The target was 50S ribosomal protein L7/L12 from Bacteria candidate phyla, possibly a single domain of it.

Target sequence: MGKIIEGHFDGQNMIGPDGKTYPVPANYASKSKLIEGDTLKLTIATDGSFIYKQIGPIERKKLIARIELDNGQYVAVVGDNHYKVLYASVTYFKAQPGDEVTIVLPMSGEANWAAIEAVIGA

Starting nanobody, numbered sequentially along the chain: QVQLVESGGGLVQAGGSLRLSCTASGYTFGSYDHAWYRQAPGKERELVAAIDDDGNAYYADSVKGRFTISRDNTKNTVSLQMDSLKPEDTAVYYCNANLLDSDGSYIRMFWGQGTQVTVSS

The predicted pose of the binder on its target:
């Protein structure tokens, strides 16, 4: 029988009920458009594999942002707000600084990270 | 049975270089993305570098310009060339292999047992 750990996505990783951080592959977070607060399940299977699956997405809003590179960190800019974006998301969507993108954020509350949904005009 | 075996760790002085290697078996190597993670004592495991099945690589900000990830699909190996090493790079380094489901609904991954890198001042 495998082991199951449930936790919440923090923008880069899963925070488990023990307060520990569990790595979430950035390609999964990017393609699945995970955002802060999403509930994830980590299964540690008997064959030695580790499997993440999203089991509790939170409510989302979509905004139009401009991608910028700020001191080595990609950000999505909406007015005065800056949201970090995963490098893997930028690579996956083939975004470049100056591009407009649709981003996904939690419907309410503050967030430090945004997910890229699409490059506008691509 | 999937196995990922890291090698190449050791003790090195600051400013030095090491090359880590991860030899894989038990899966179709060319179809998987690969990565190196590291974990220092008392810290959480963090991504160092990743390389997809097409050979596109990306790096943590703390190692950009100093580390290079590469893969050799004929030898089923993924490597991490570490140059200009700093004491802050001291950690156990773990090889990771992962396969993302085609619609992105889940990801399966495997970890190696880790290899110690110690950078002295």
């Amino acid at each position: 029988m495998g082991k199951i750990i449930e936790g919440h996505f923090d923008g880069q990783n899963m925070i488990g009920p023990d307060g520990k951080t569990y790595p979430v592959p950035a390609n999964y977070a990017s393609k699945s458009k995970l955002i802060e607060g999403d509930t994830l399940k980590l299964t540690i299977a008997t064959d030695g594999s580790f499997i993440y699956k999203q089991i509790g997405p939170i409510e989302r809003k979509k905004l139009i942002a401009r991608i910028e590179l700020d001191n080595g960190q990609y950000v999505a800019v909406v007015g005065d707000n800056h949201y970090k974006v995963l490098y893997a998301s930028v690579t996956y969507f083939k975004a470049q600084p100056g591009d407009e993108v649709t981003i996904v954020l939690p419907m309410s509350g503050e967030a430090n990270w945004a997910a890229i949904e699409a490059v506008i005009g691509a | 049975q999937v196995q990922l075996v890291e090698s190449g760790g050791g003790l090195v002085q600051a400013g030095g270089s090491l090359r880590l290697s991860c030899t894989a078996s038990g899966y179709t190597f060319g179809s998987y993305d690969h990565a190196w993670y590291r974990q220092a004592p008392g810290k959480e495991r963090e991504l160092v570098a990743a390389i997809d099945d097409d050979g596109n690589a990306y790096y943590a900000d703390s190692v950009k310009g100093r580390f290079t990830i590469s893969r050799d699909n004929t030898k089923n190996t993924v490597s991490l060339q570490m140059d200009s090493l700093k004491p802050e790079d001291t950690a156990v380094y773990y090889c990771n292999a992962n396969l993302l489901d085609s619609d992105g609904s889940y990801i399966r991954m495997f970890w190696g047992q880790g290899t110690q890198v110690t950078v002295s001042s």

All structures and outcomes below were computed, and none was measured by experiment.

## Mutant 1

Tyrosine 58 to serine, serine 105 to threonine, isoleucine 107 to tyrosine and phenylalanine 110 to tyrosine gave a mutant that should bind far less avidly than the starting design. In CDR2, Ser58 lost the ring's contacts with target Ala26, Tyr87 and Ala88. In CDR3, Tyr107 gained a hydrogen bond to target Asn27, but Tyr110 only grazed target Ser49. Lost packing may have outweighed the new bond. The starting sequence remained the working design.

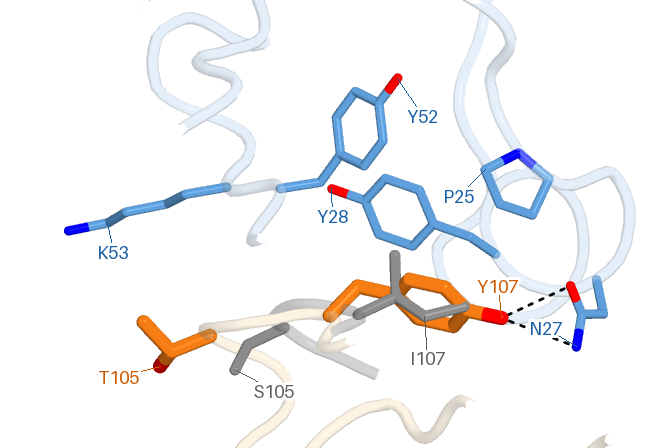
Isoleucine 107 to tyrosine and serine 105 to threonine near target Pro25, Asn27, Tyr28, Tyr52 and Lys53, with old side chains gray, new ones orange and target residues blue. The close-ups each come from a single predicted structure, whose polar contacts are dashed; only those that persist from model to model count as bonds in the text.

## Mutant 2

The variant with serine 105 to asparagine and isoleucine 107 to valine was predicted to be a stronger binder. Asn105 stayed peripheral. Val107 kept isoleucine's contacts with target Pro25, Tyr28 and Tyr52, including the backbone hydrogen bond with Tyr52, and binder Asn98 now reached Pro25. The smaller side chain may have let CDR3 settle closer, though neither mutation was isolated. Both entered the working design.

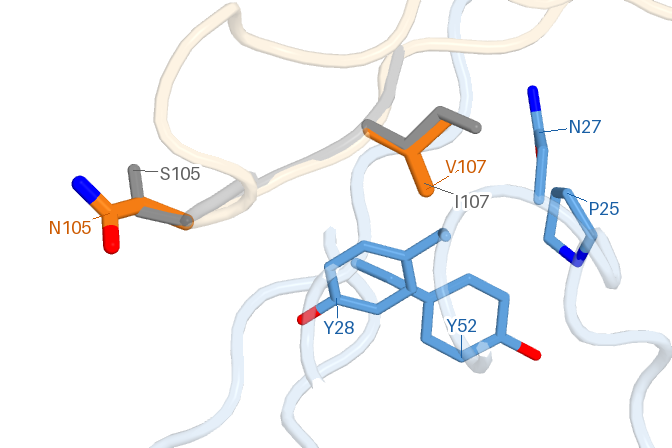
Isoleucine 107 to valine and serine 105 to asparagine near target Pro25, Asn27, Tyr28 and Tyr52.

## Mutant 3

Arginine 108 to threonine brought essentially no change in predicted affinity. This CDR3 arginine had formed a salt bridge with target Asp47, hydrogen-bonded to Ser49 and lain against Ile51, whereas threonine only brushed the strand. Exposed salt bridges often yield little because water competes for both charges, which may have applied here. Arginine was kept.

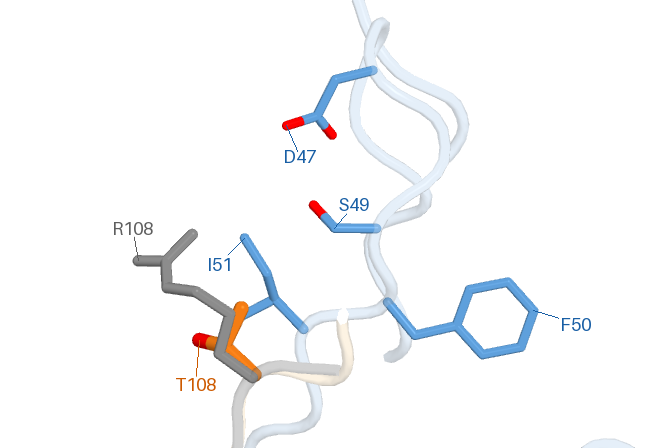
Arginine 108 to threonine near target Asp47, Ser49, Phe50 and Ile51.

## Mutant 4

With tyrosine 58 to isoleucine, aspartate 101 to tryptophan, asparagine 105 to glutamine and methionine 109 to tryptophan, the modelled binder held the target much less firmly. Trp109 added target Pro23 to methionine's partners, Pro25, Phe50 and Tyr52, and Gln105 hydrogen-bonded to Gln54. However, the binder shifted, and its framework residues Tyr37 and Glu44 lost target Pro23 and Thr21. The bulky indole at 109 was one possible cause. Nothing was carried forward.

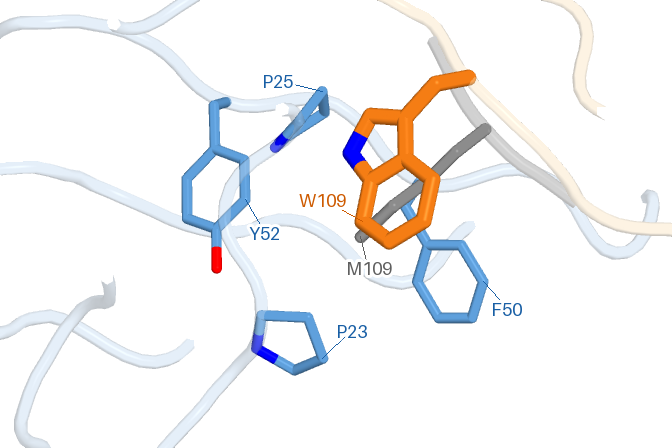
Methionine 109 to tryptophan near target Pro23, Pro25, Phe50 and Tyr52.

## Mutant 5

The glycine 104 to leucine mutant should bind more avidly than the working design. This CDR3 glycine had offered only a backbone hydrogen bond to target Ser32, while leucine lay against target Lys31. A lysine's hydrocarbon stem is a good partner for a nonpolar side chain, and covering it probably supplied the gain. Leu104 was adopted.

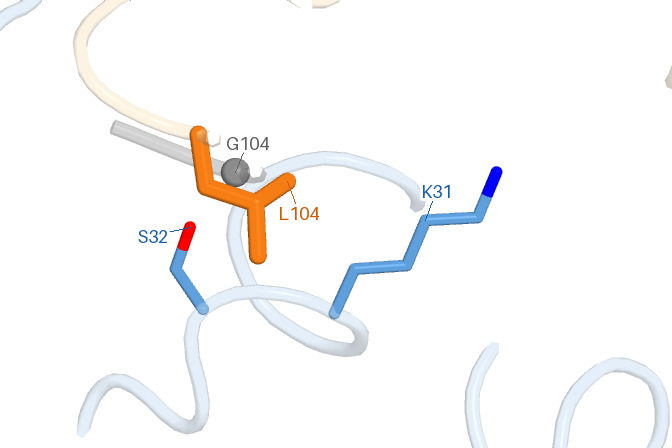
Glycine 104 to leucine near target Lys31 and Ser32.

## Mutant 6

Tyrosine 106 to glutamate was predicted to give an about equally effective binder. Glutamate rested against target Ile51 as tyrosine had, and the backbones of binder Leu104 and Asn105 gained hydrogen bonds to target Ser32 and Tyr28. This CDR3 position apparently did not need a ring. The working design was unchanged.

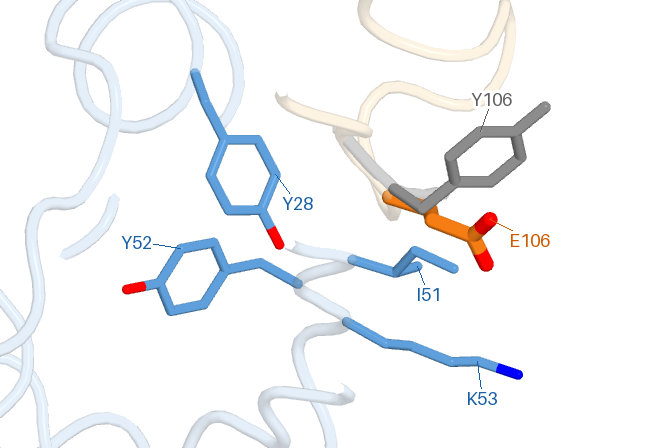
Tyrosine 106 to glutamate near target Tyr28, Ile51, Tyr52 and Lys53.

## Mutant 7

Asparagine 56 to glutamine, leucine 104 to tryptophan, asparagine 105 to lysine and valine 107 to leucine caused a large loss in computed affinity. Trp104 covered target Lys31 and Ser32, Lys105 made backbone hydrogen bonds, and Gln56 and Leu107 kept their predecessors' partners. Binder Asn98, however, lost target Pro25, hinting that a larger residue at 107 held the loop away. The contacts explained little else, and the set was dropped.

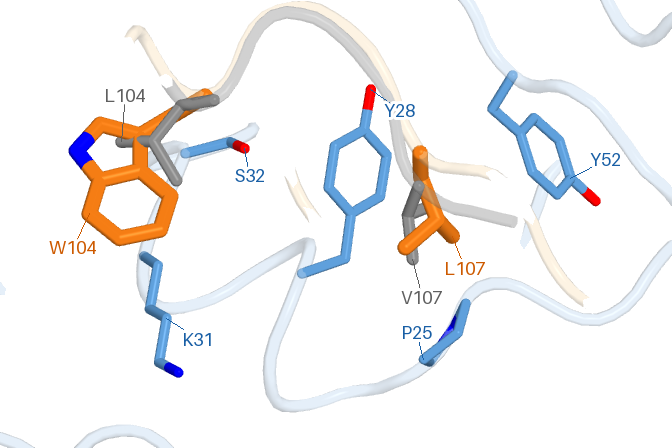
Valine 107 to leucine and leucine 104 to tryptophan near target Pro25, Tyr28, Lys31, Ser32 and Tyr52.

## Mutant 8

With aspartate 52 to glutamine, leucine 100 to tyrosine, leucine 104 to tyrosine and methionine 109 to phenylalanine, the binder was expected to hold the target far less firmly. Each new ring reached further, Tyr100 to target Asn27, Tyr104 to Ser32 and Phe109 to Leu42. Yet the binder moved, and its Tyr37 and Glu44 lost target Pro23 and Lys20. As in mutant 4, added bulk may have displaced the framework. None was retained.

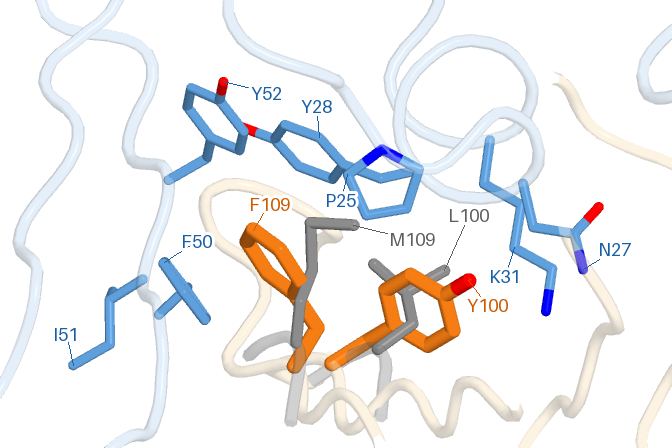
Methionine 109 to phenylalanine and leucine 100 to tyrosine near target Pro25, Asn27, Tyr28, Lys31, Phe50 and Tyr52.

## Mutant 9

The mutant carrying leucine 100 to isoleucine, leucine 104 to glycine, asparagine 105 to serine and methionine 109 to glutamine should bind much less avidly. Positions 100 and 104 both lost target Lys31, the glycine undoing mutant 5. Gln109 kept its backbone bond with target Phe50 but lost Tyr52, and its amide probably suited that nonpolar patch poorly. The working design stood.

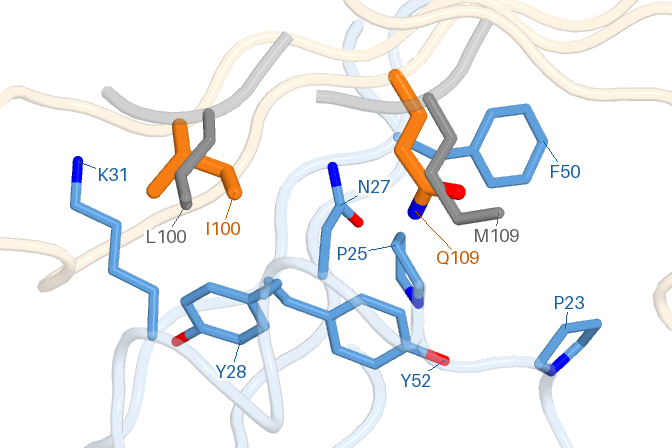
Methionine 109 to glutamine and leucine 100 to isoleucine near target Pro25, Asn27, Tyr28, Lys31, Phe50 and Tyr52.

## Mutant 10

Asparagine 56 to arginine with valine 107 to isoleucine was predicted to be a far weaker binder. Arg56 in CDR2 still met target Thr91, and Ile107 kept all of valine's partners, so the contacts did not explain the loss. The result agreed with a preference for valine, although the arginine could also have been responsible. Both were discarded.

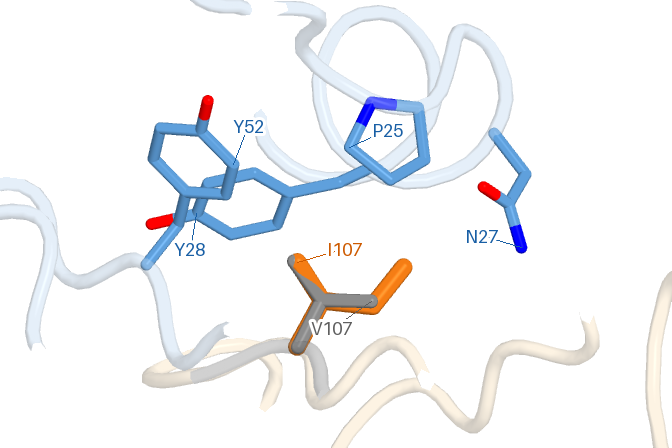
Valine 107 to isoleucine near target Pro25, Asn27, Tyr28 and Tyr52.

## Mutant 11

Glycine 55 to aspartate, leucine 99 to arginine, leucine 100 to isoleucine and tyrosine 106 to glutamate produced a gain in computed affinity. Asp55 and Arg99 made no lasting target contact, Ile100 exchanged target Lys31 for Asn27 while keeping Tyr28, and Glu106 stayed on Ile51. The backbone of binder residues 104 and 105 gained hydrogen bonds to target Ser32, Gln54 and Tyr28, suggesting a better-seated loop. Glu106 alone had been neutral, and no single mutation could be credited. All four joined the working design.

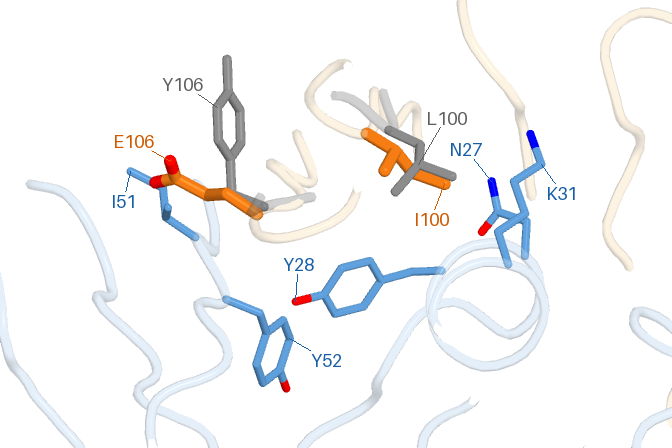
Leucine 100 to isoleucine and tyrosine 106 to glutamate near target Asn27, Tyr28, Lys31, Ile51 and Tyr52.

## Mutant 12

With arginine 108 to asparagine, the modelled binder held the target much less firmly. Asparagine stayed against target Ile51 but lost the bonds to Asp47 and Ser49. Threonine had shed those harmlessly in an earlier background, so they were an incomplete explanation. Asparagine may also have been poorly suited to the extended backbone between binder residues 107 and 109, which both paired with the target's strand. Arginine stayed.

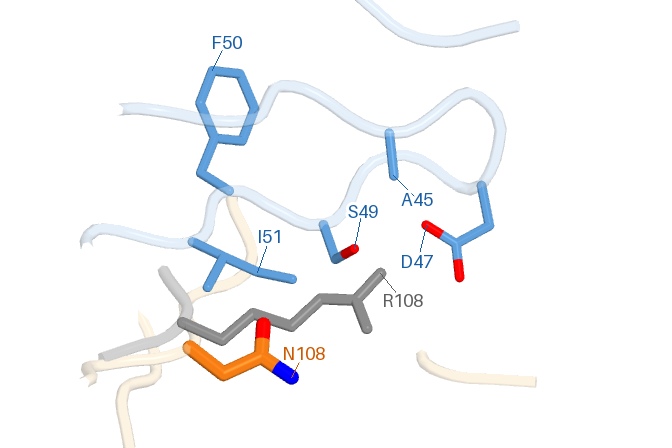
Arginine 108 to asparagine near target Ala45, Asp47, Ser49, Phe50 and Ile51.

## Mutant 13

The valine 107 to isoleucine, arginine 108 to serine mutant should bind far less avidly. Ile107 kept valine's partners, but Ser108 lost arginine's polar bonds and only skimmed target Phe50 and Ile51. Binder Asn98 and Tyr37 also came away from target Pro25 and Pro23. A looser fit along the strand seemed likely, and either mutation could have caused it. Neither was kept.

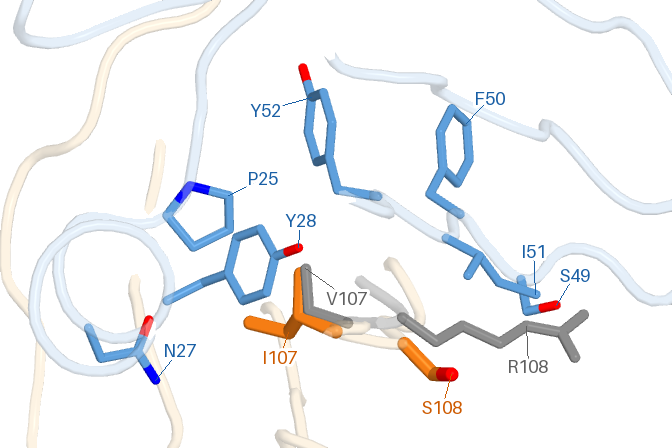
Valine 107 to isoleucine and arginine 108 to serine near target Pro25, Tyr28, Ser49, Phe50, Ile51 and Tyr52.

## Mutant 14

Asparagine 98 to leucine was predicted to make a much weaker binder. At the base of CDR3, leucine still touched target Pro25 but could not hydrogen-bond to Asn27, and binder Asp33 also stopped resting against Asn27. A nonpolar group of this size probably fitted badly beside the target's amide. Asn98 was retained.

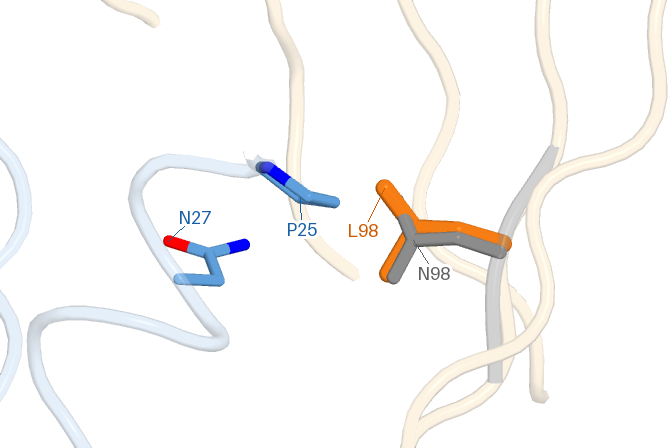
Asparagine 98 to leucine near target Pro25 and Asn27.

## Mutant 15

Tyrosine 58 to tryptophan, asparagine 98 to serine, isoleucine 100 to valine and leucine 104 to arginine left computed affinity about the same. Trp58 kept target Tyr87 and Ala88, trading Thr91 for Ala26 and Asn27, and Val100 reached Lys31. Ser98 lost the hydrogen bond to target Asn27, so that bond was not indispensable here. Arg104 brought a like charge near target Lys53, which formed a salt bridge with binder Glu106. Gains and losses may have cancelled, and the set was not adopted.

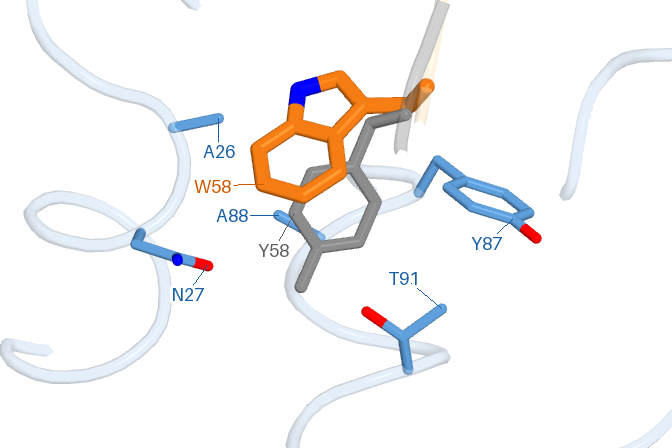
Tyrosine 58 to tryptophan near target Ala26, Asn27, Tyr87, Ala88 and Thr91.

## Mutant 16

With arginine 108 to tyrosine, the binder was expected to hold the target about as firmly. Tyrosine gave up the bonds to target Asp47 and Ser49 but lay against Ile51. Asparagine had done likewise and fared badly, so tyrosine's larger nonpolar surface or greater strand preference may have made the difference. The working design kept arginine.

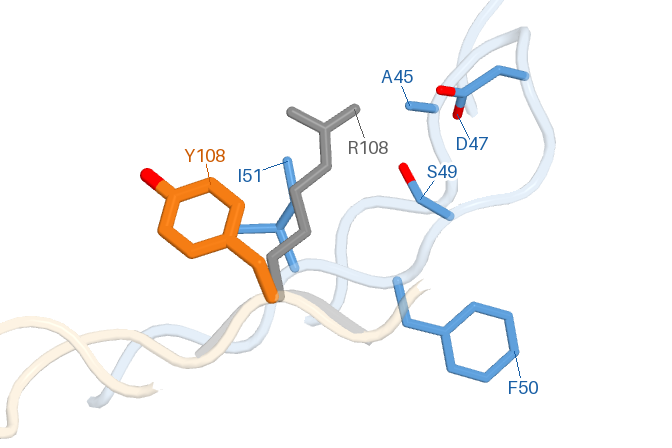
Arginine 108 to tyrosine near target Ala45, Asp47, Ser49, Phe50 and Ile51.

## Mutant 17

The mutant with tyrosine 59 to alanine, asparagine 98 to lysine, glutamate 106 to serine and methionine 109 to glutamine should bind far less avidly. Position 59 made no lasting contact either way, and Ser106 moved from target Ile51 to Lys53. Lys98 lost the bond to target Asn27, and Gln109 lost Pro25 and Tyr52. Weakening these central positions together plausibly explained the result. The set was dropped.

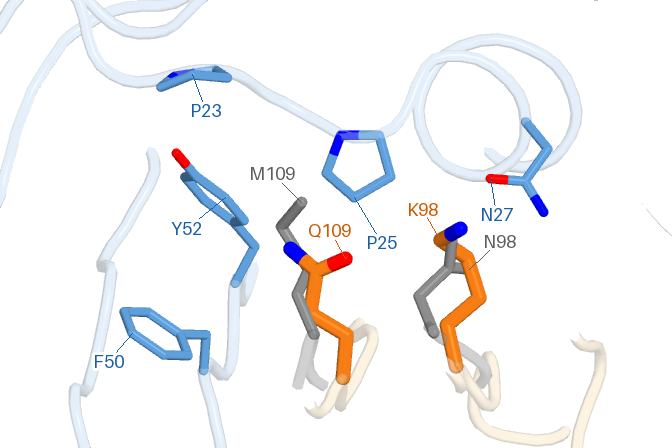
Methionine 109 to glutamine and asparagine 98 to lysine near target Pro23, Pro25, Asn27, Phe50 and Tyr52.

## Mutant 18

Arginine 108 to leucine with phenylalanine 110 to histidine was predicted to be an about equally effective binder. Leu108 lost arginine's polar bonds but kept target Ile51, while His110 made only faint contact with target Ser49. Nonpolar contact at 108 again seemed able to stand in for the salt bridge. Neither mutation was carried forward.

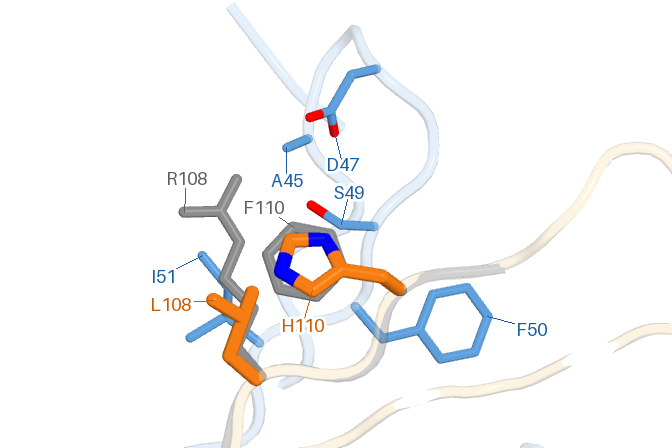
Arginine 108 to leucine and phenylalanine 110 to histidine near target Ala45, Asp47, Ser49, Phe50 and Ile51.

## The resulting design

Mutant 11 was the best design overall, with a confidently modelled interface and far better predicted binding than the start. It differed from the starting nanobody at Asp55, Arg99, Ile100, Leu104, Asn105, Glu106 and Val107.

Final sequence: QVQLVESGGGLVQAGGSLRLSCTASGYTFGSYDHAWYRQAPGKERELVAAIDDDDNAYYADSVKGRFTISRDNTKNTVSLQMDSLKPEDTAVYYCNANRIDSDLNEVRMFWGQGTQVTVSS

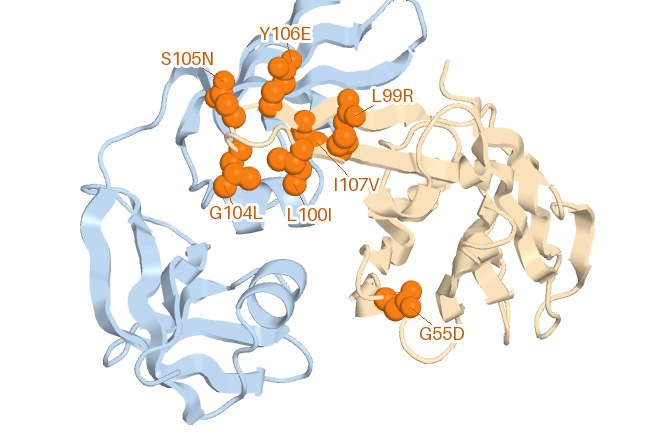
The whole final complex, with the target pale blue, the binder pale orange and side chains that differ from the start as orange spheres.

## What the predictions favored

The predictions favored a CDR3 lying along the target's strand, with the backbones of binder residues 107 and 109 hydrogen-bonded to target Tyr52 and Phe50. Compact valine was preferred at 107, against target Pro25, Tyr28 and Tyr52, and flexible, nonpolar methionine at 109, against Pro25, Phe50 and Tyr52. Every mutant that enlarged 107 or replaced 109 fared much worse, though always alongside other mutations.

Leucine at binder position 104, covering target Lys31, was the only gain shown in isolation. Position 98 favored a small polar residue near target Asn27, and position 100 a medium aliphatic one against Tyr28. Position 108 accepted arginine, threonine, tyrosine or leucine, so its salt bridge appeared optional, and 106 accepted tyrosine or glutamate. Outside CDR3, the better designs kept an aromatic ring at 58 against target Tyr87, and the final one held target Pro23 with framework Tyr37 and Trp111.

The predictions argued against leucine at 98 and asparagine at 108 and, less directly, against lysine at 98, serine at 108 and glutamine or aromatic rings at 109. Extra contacts from bulkier residues did not help predicted binding when the binder shifted and its framework lost contact with the target.